# Side-chain swaps in a minibinder against a DUF2268 protease

The target is a predicted Zn-dependent protease (DUF2268) from Gammaproteobacteria, and the binder is a helical minibinder of 76 residues.

Target sequence: MSQMNLHILNAQKKLTAHCEWLQINLTDTYEQAKRLMPIHSLDVVVKAGKFVIPEKGHLGFCPEAGVIYITVDPENSAFCKNDAHSIERMFVHELHHAVRWTGPGYGSTLGEVLVSEGLAGHFSIELFGGEPEPWESLQSDTIQPYYPQMLENWHRTDYDHNAWFFGTGDLPRWLGYTAGFNLISRYLASSPNLKASMLANINAEELKDFI

Starting binder sequence: SREKAVEDMMERIEEMLERIEESGVDDEYTRDVYEYLQGLLDQLEHSDDLTNYELHHIWFIAEFAMDSIRDHLASQ

Here is the predicted structure of the unmutated complex.
Amino acid sequence: MSQMNLHILNAQKKLTAHCEWLQINLTDTYEQAKRLMPIHSLDVVVKAGKFVIPEKGHLGFCPEAGVIYITVDPENSAFCKNDAHSIERMFVHELHHAVRWTGPGYGSTLGEVLVSEGLAGHFSIELFGGEPEPWESLQSDTIQPYYPQMLENWHRTDYDHNAWFFGTGDLPRWLGYTAGFNLISRYLASSPNLKASMLANINAEELKDFI
Amino acid sequence: SREKAVEDMMERIEEMLERIEESGVDDEYTRDVYEYLQGLLDQLEHSDDLTNYELHHIWFIAEFAMDSIRDHLASQ
Repeated sequence: MSQMNLHILNAQKKLTAHCEWLQINLTDTYEQAKRLMPIHSLDVVVKAGKFVIPEKGHLGFCPEAGVIYITVDPENSAFCKNDAHSIERMFVHELHHAVRWTGPGYGSTLGEVLVSEGLAGHFSIELFGGEPEPWESLQSDTIQPYYPQMLENWHRTDYDHNAWFFGTGDLPRWLGYTAGFNLISRYLASSPNLKASMLANINAEELKDFI
Repeated sequence: SREKAVEDMMERIEEMLERIEESGVDDEYTRDVYEYLQGLLDQLEHSDDLTNYELHHIWFIAEFAMDSIRDHLASQ
């Protein structure tokens, strides 16, 4: 039986006011996600820290199948309010990555990375609703000129990752996040009842025709 | 290329560190961000040891940290 081992690092008492809520909320979120995907046993490590997404007050990191690291800032008002299921959306985003690690992995080609991020973003909304994240919400006319280049680079491992996701070259900042999210949107729209949770093991090649 | 992407990010971080130094701002937040960005440079110098996901994560948080300190310095 798969299970989550939750470790809230509270030796310095920075999370005492939040420990019970984090325990209950992350456990409930894990169980909801597990009903939809084959989530394996994992360790979840939560610590206090200030290097988080400022508008959210948290940051998740899933470097491999068996572990997720979560940093929360207990002094950040967005964390404390947790509007729109913010931490739950982040956690299931990372849980989707965790399932992909047991199958095709996060990926090394442009196409694989676009698909991994797009699926994780959609799973957050599948489970908890809400709007796409700001980095998933660039305007269509901003990203449409780059679809030919995306297709050309789809199989490349040597593409300029920084330019595609963070805007260090001639590409718009967040391009890859939005393009990946929109690509998955088009794929899901092609067949009734498709959900990001059902696609945890899909190969990126299946998505290429929906660019 | 991966190598070029790493070099570009290191250059951006180094430029931000220089901007912090030139600003003369010396509060706790600015010092913490400065040290954090130095740590990211150290990780990037050994980027061959990082997976694509780890590198992606480093860049994701670096972007928010740099945006935040840029706004902080501008408000001083």

The site spans target loop residues K50 to P54, a strand carrying L59 and F61, and a region of helices and loops from D158 to Y177. Binder helix 3 lies across its largely hydrophobic middle, while helix 2 meets target K50 and F51, and helix 1 runs past target D160, N162 and T168.

All structures and outcomes here are computed rather than measured, with binding changes reflecting how each variant's predicted interface is rated. Each trial makes swaps in the baseline, the best binder so far, which is initially the starting design.

## Trial 1: D8N and F60Y

D8N with F60Y gives a far worse predicted binder. In the baseline, binder D8 on helix 1 sits near the like charge of target D160, while binder F60 on helix 3 nestles among target I53, L59, W135, F166, W174 and Y177. A hydroxyl in that nonpolar pocket may cost more than removing the charge saves, but the variant has no reliable modelled placement to confirm this.

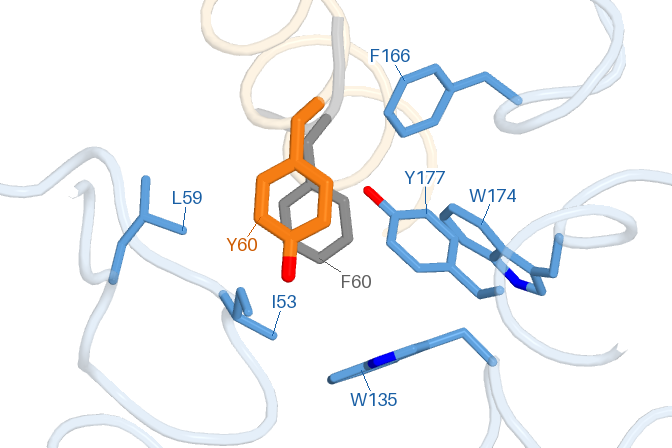
Binder swap F60Y, with the old side chain in gray, the new one in orange, and target I53, L59, W135, F166, W174 and Y177 in blue. Here and below, any dashes link polar atoms that lie close in one sampled model; the description keeps to bonds found in a majority of the models.

## Trial 2: Y53W

Y53W appears to impair predicted binding. Binder Y53 on helix 3 fits against target F61, C62, P63, H97, W101 and Y106, and hydrogen bonds to target E94 and the C62 backbone. Tryptophan is larger and lacks the hydroxyl, so it probably suits neither the shape nor the polar partners, although its own contacts are uncertain.

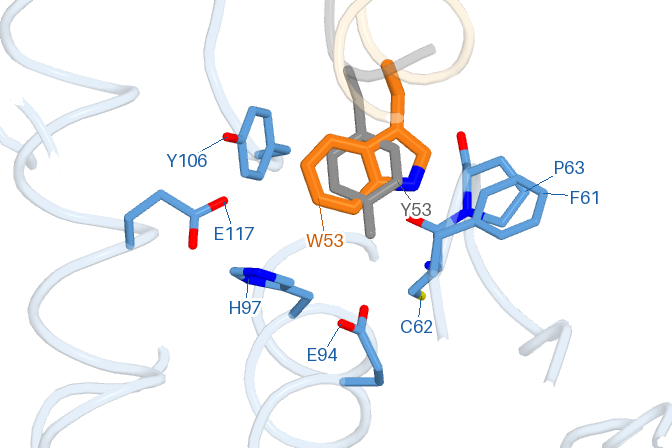
Binder swap Y53W among target F61, C62, P63, E94, H97 and Y106.

## Trial 3: R2Y, H57I and W59G

The computed outcome for R2Y, H57I and W59G, relative to the baseline, is a loss. Binder R2 on helix 1 has no lasting partner, but on helix 3, H57 rests on target L59 and F61, and W59 covers target H161, N162 and F166. Glycine removes that cover and tends to destabilize helices, making it a plausible cause, though the swaps are not separated and the bound arrangement is unresolved.

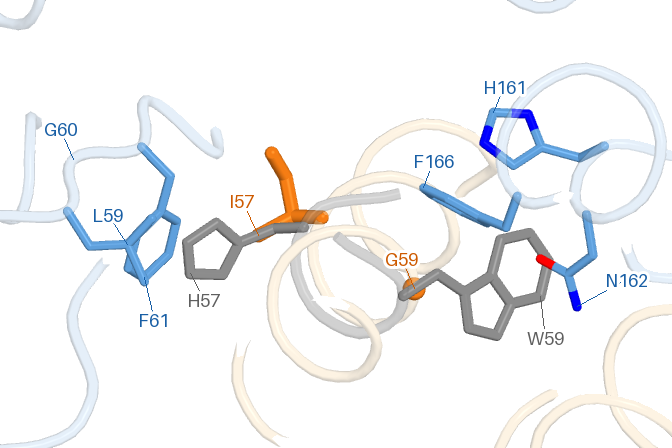
Binder swaps W59G and H57I beside target L59, F61, H161, N162 and F166.

## Trial 4: R12E, H56Y and F60L

Once R12E, H56Y and F60L are made, the modelled interaction is severely undermined. Binder R12 on helix 1 originally touches target T168. Binder H56 on helix 3 hydrogen bonds to target H161 and Y177 beside F165 and F166, a niche that tyrosine may overfill, while leucine may underfill the pocket around binder position 60. Without a dependable complex, neither effect can be distinguished from the charge reversal.

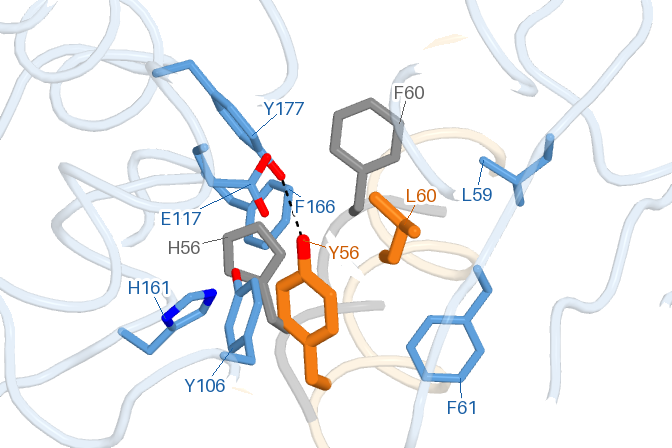
Binder swaps H56Y and F60L with target L59, F61, H161, F166 and Y177.

## Trial 5: A5K and R12K

In silico, A5K with R12K should lower affinity. Both lie on helix 1, where binder A5 makes a backbone hydrogen bond to target N162 and binder R12 leans on target T168. Lysine might crowd the close approach at position 5 or substitute poorly for arginine's flat tip, but the prediction leaves the new contacts unsettled.

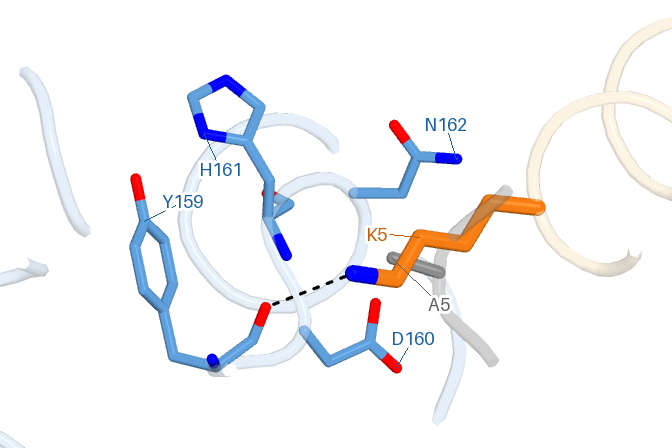
Binder swap A5K near target Y159, D160, H161 and N162.

## Trial 6: W59F and E63M

W59F with E63M brings essentially no change in predicted binding. Binder F59 keeps tryptophan's contacts with target H161, N162 and F166, suggesting that a smaller ring suffices. A turn along helix 3, binder M63 retains target F166 but gives up glutamate's salt bridge to target R173. The bridge from binder D32 to target K50 also disappears. Nonpolar packing may offset these losses, and the starting design remains the baseline.

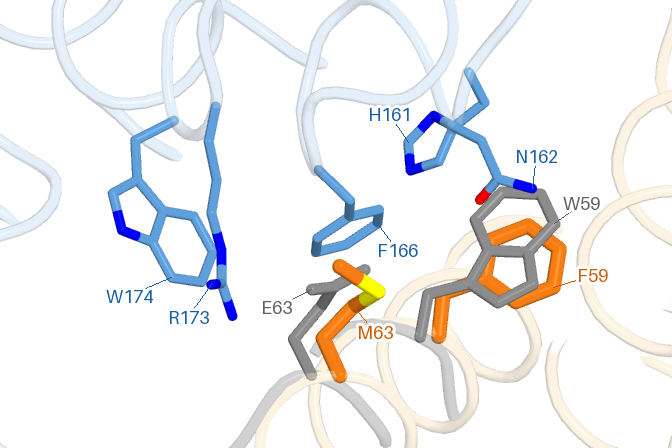
Binder swaps W59F and E63M alongside target H161, N162, F166, R173 and W174.

## Trial 7: D32Y, W59N and I61E

D32Y, W59N and I61E appear to impair modelled binding greatly. They remove the helix 2 charge that pairs with target K50, replace the ring over target F166 with a small amide, and put an acid where binder I61 on helix 3 meets target L59. Each could be a chemical mismatch, and the variant cannot be placed well enough to tell which matters most.

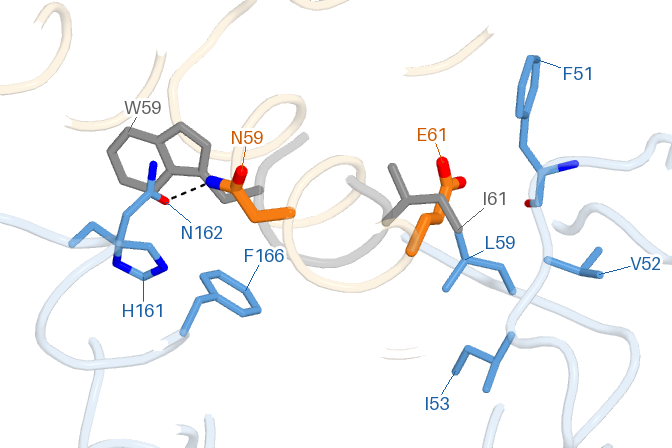
Binder swaps W59N and I61E with target F51, V52, L59, H161, N162 and F166.

## Trial 8: Y53F, H57R and F60L

Against the baseline, the predicted outcome for Y53F, H57R and F60L is a large loss. Phenylalanine lacks the hydroxyl that presumably links binder Y53 to target E94 and C62. Arginine brings a long, charged chain to a position facing target L59 and F61, and leucine removes the ring of binder F60. No trustworthy arrangement emerges, so any of these may contribute.

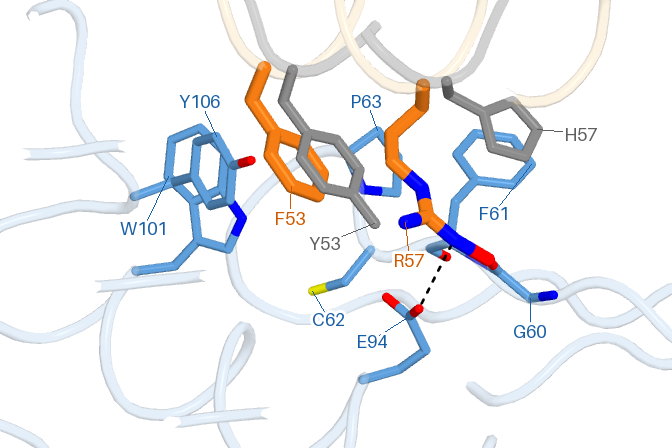
Binder swaps Y53F and H57R beside target F61, C62, P63, E94, W101 and Y106.

## Trial 9: R2Y, F60Y and D67S

With R2Y, F60Y and D67S in place, the computed interaction is sharply weakened. Binder R2 has no stable contact to lose, whereas serine cannot reproduce the salt bridge from binder D67, late in helix 3, to target R173. The new geometry is uncertain, but this variant shares F60Y with trial 1, consistent with a penalty for burying a hydroxyl.

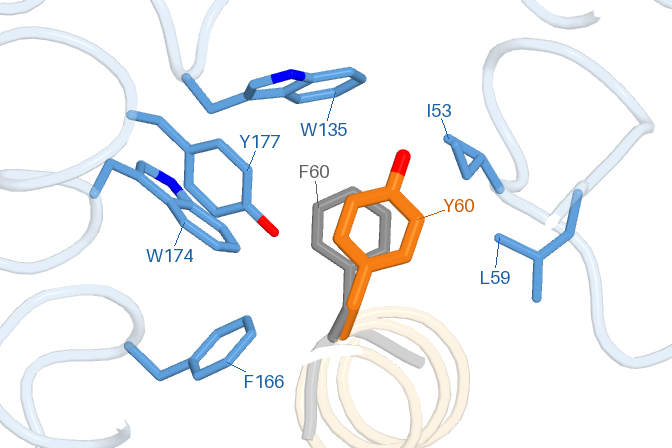
Binder swap F60Y among target I53, L59, W135, F166, W174 and Y177.

## Trial 10: S1L and F60Y

S1L with F60Y should, by computation, lower affinity. Binder S1, in the terminal loop, bonds backbone to backbone with target D158, which leucine could in principle also do. Suspicion therefore falls again on tyrosine in the hydrophobic pocket, although that swap is not tested alone and the variant's position on the target is unclear.

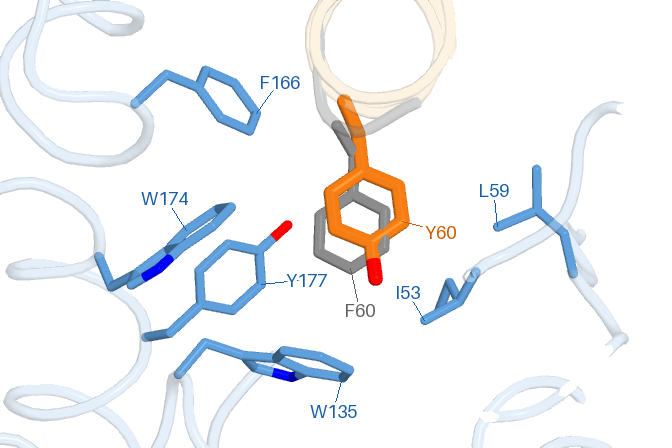
Binder swap F60Y with target residues including I53, L59, F166 and Y177.

## Trial 11: A5L, F60I and I61F

A5L, F60I and I61F yield a far worse binder in the prediction. Bulk is added at binder position 5, beside target N162, and at binder position 61, over target L59, while a branched aliphatic chain replaces the ring of binder F60. No clear binding mode is found, but a ring next door apparently cannot rescue this combination.

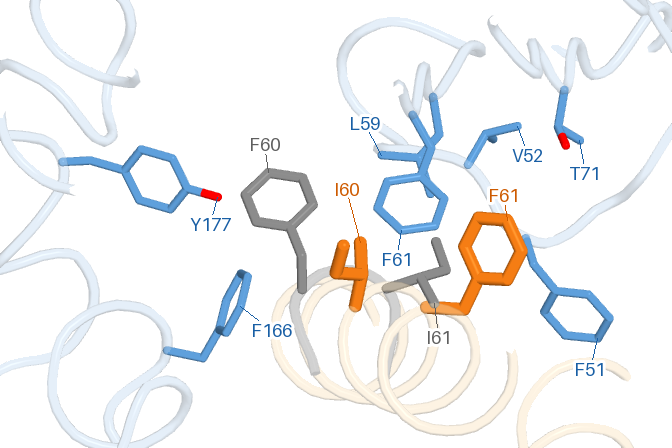
Binder swaps F60I and I61F near target F51, V52, L59, F61, F166 and Y177.

## Trial 12: A5D and W59F

A5D with W59F appears to improve predicted binding. Binder D5 keeps the backbone bond to target N162, adds a hydrogen bond to the target H161 backbone, and touches target D160 despite their like charges. Aspartate often accepts bonds from exposed amides at the start of a helix, which may explain the fit.

Binder F59 stays on target N162 and F166 but leaves H161. Binder Y53 loses target H97, and binder H56 loses target F165 and its bond to Y177. The new hydrogen bond may outweigh these costs, though this trial alone cannot assign credit. Both swaps enter the baseline.

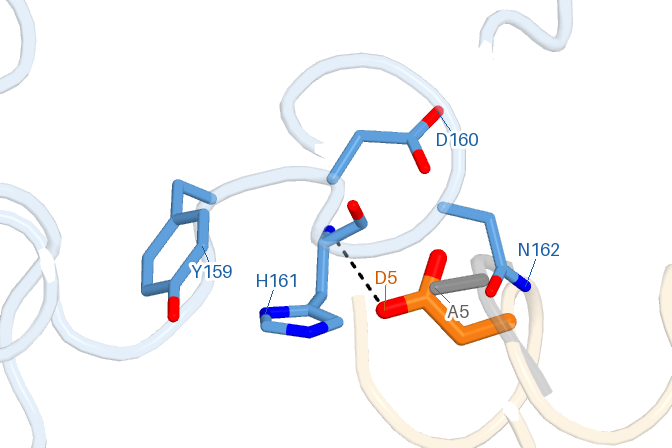
Binder swap A5D beside target Y159, D160, H161 and N162.

## Trial 13: Y53A and F60L

The modelled outcome for Y53A and F60L, compared with the new baseline, is a heavy loss. Alanine strips away the side chain that lies against target F61, C62, P63, W101 and Y106. Leucine offers less surface than binder F60 to target I53, L59, F166 and Y177. Both pockets are probably left underfilled, although no credible complex is available to show it.

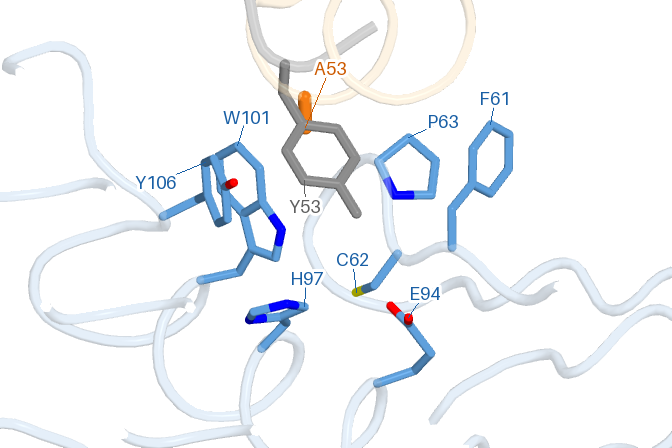
Binder swap Y53A among target F61, C62, P63, E94, W101 and Y106.

## Trial 14: N52T and E63L

Once N52T and E63L are made, the predicted interaction is undermined. Binder N52, early in helix 3, only grazes target S108, and threonine finds no regular partner. Binder L63 keeps target F166 and reaches T168 but forfeits the salt bridge to R173. Binder D5 also loses its hydrogen bonds to target H161 and N162, so part of the cost may arise away from the swaps.

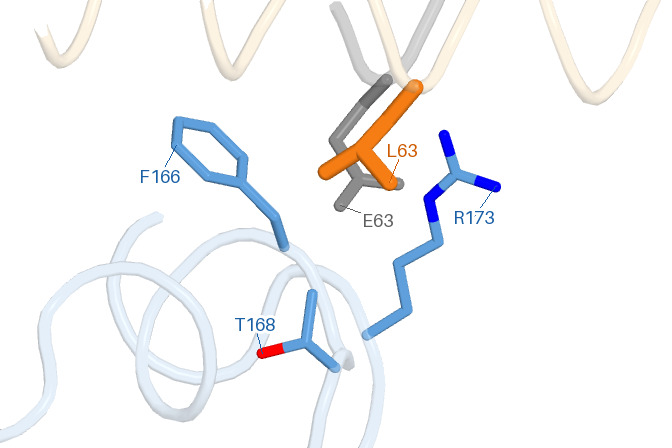
Binder swap E63L with target F166, T168 and R173.

## Trial 15: E63M

In silico, E63M should raise affinity substantially. Binder M63 trades the salt bridge with target R173 for contact with T168 while keeping F166. Elsewhere, binder R12 gains a hydrogen bond to the target T168 backbone, and binder N52 bonds to the target G107 backbone and settles against S108. The swap is carried forward.

Flexible methionine may let the binder seat more closely. Leucine reaches the same target residues in trial 14, however, so those contacts alone do not explain the gain, and N52T confounds that comparison. Context also matters: this design differs from the neutral variant of trial 6 only by A5D, which supports a contribution from binder D5.

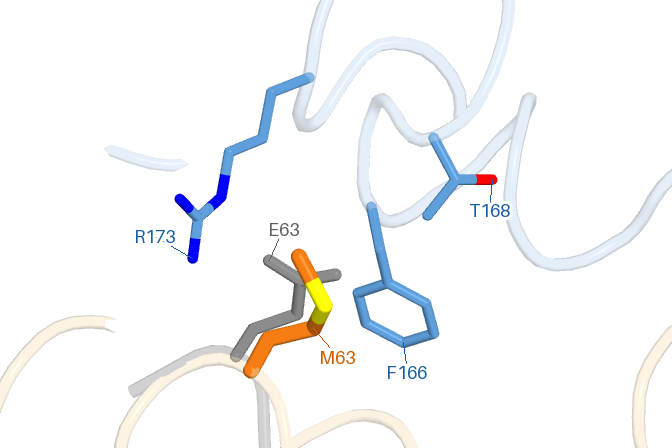
Binder swap E63M with target F166, T168 and R173.

## Trial 16: N52L, I61S and S68E

N52L, I61S and S68E produce a better predicted binder. Binder L52 gives up the bond to target G107 but spreads over target S108, V113 and H161. At the far end of helix 3, binder E68 rests against target P54, which serine only brushed. Conversely, binder S61 surrenders most of isoleucine's contact with target V52 and L59, and binder M63 leaves target T168. The added packing plausibly outweighs these losses, and all three swaps join the baseline without individual credit.

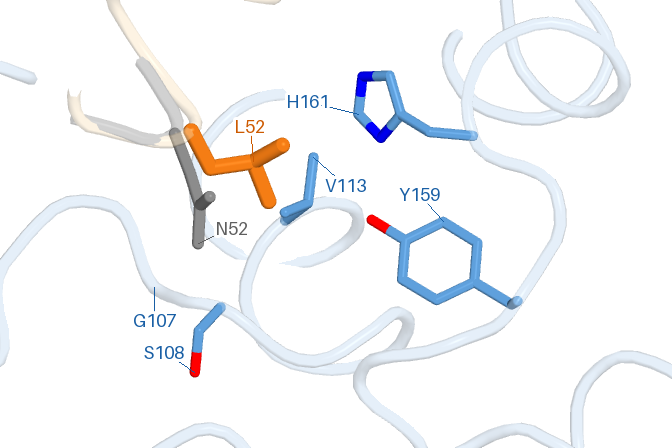
Binder swap N52L near target G107, S108, V113, Y159 and H161.

## Trial 17: D5N, Y36K and E68P

D5N, Y36K and E68P appear to impair computed binding severely. The local contacts explain little: binder N5 keeps bonds to the backbone of target H161 and N162 and adds one to D160, binder K36 on helix 2 still meets target F51, and binder P68 still meets target P54. Elsewhere, however, binder S1, D32 and V33 lose target D158, K50 and F51, respectively. Lysine may be repelled by target K50, or proline may distort helix 3. The swaps are not kept.

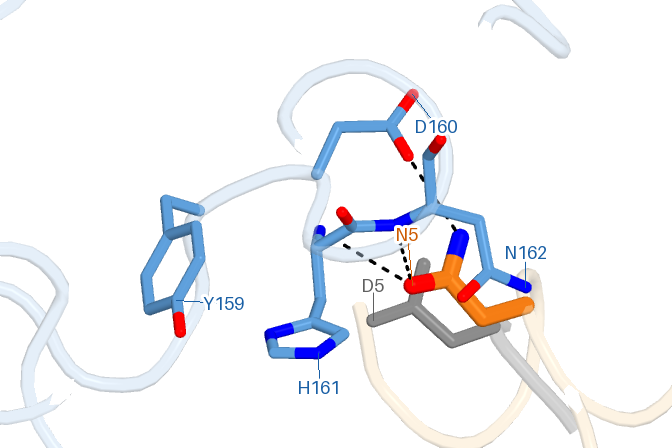
Binder swap D5N beside target Y159, D160, H161 and N162.

## The resulting design and the target's preferences

The best design comes from trial 16. It carries A5D, N52L, W59F, I61S, E63M and S68E, and is predicted to bind far better than the starting design.

Final binder sequence: SREKDVEDMMERIEEMLERIEESGVDDEYTRDVYEYLQGLLDQLEHSDDLTLYELHHIFFSAMFAMDEIRDHLASQ

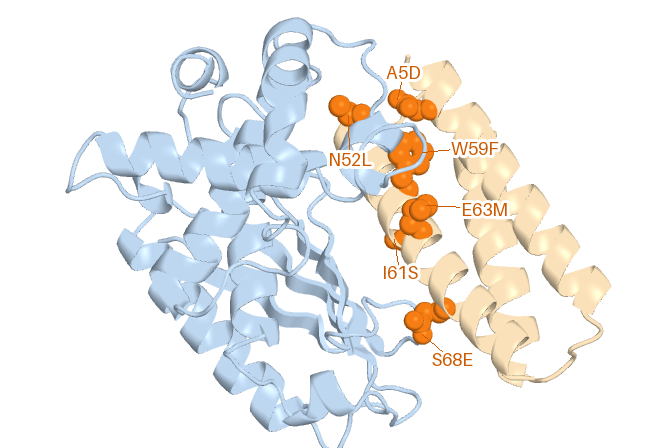
The whole final complex, with the target in pale blue, the binder in pale orange, and side chains that differ from the start as orange spheres.

The predictions favor an interface carried by aromatic residues on binder helix 3. Tyrosine at 53 combines packing with hydrogen bonds to target E94 and C62, histidine at 56 bonds to target H161 and Y177, and phenylalanine at 60 fills the hydrophobic pocket around target L59 and F166. Binder position 59 accepts phenylalanine or tryptophan. Binder H57 and F64 extend this surface, though F64 is never varied.

Around that core, the favored binder has aspartate at 5 against the backbone of target H161 and N162, together with methionine at 63 over target F166. Leucine at 52, serine at 61 and glutamate at 68 are supported only as a set. The best design also keeps binder Y36 on target F51, binder R12 on target T168, and salt bridges from binder D32 and D67 to target K50 and R173.

The predictions argue most consistently against replacing binder Y53 or F60, since every variant that does so fares worse, although only Y53W is tested alone. More tentatively, they disfavor glycine or asparagine at binder position 59, bulky residues at 5, replacement of H56 or H57, and the combination of asparagine at 5, lysine at 36 and proline at 68.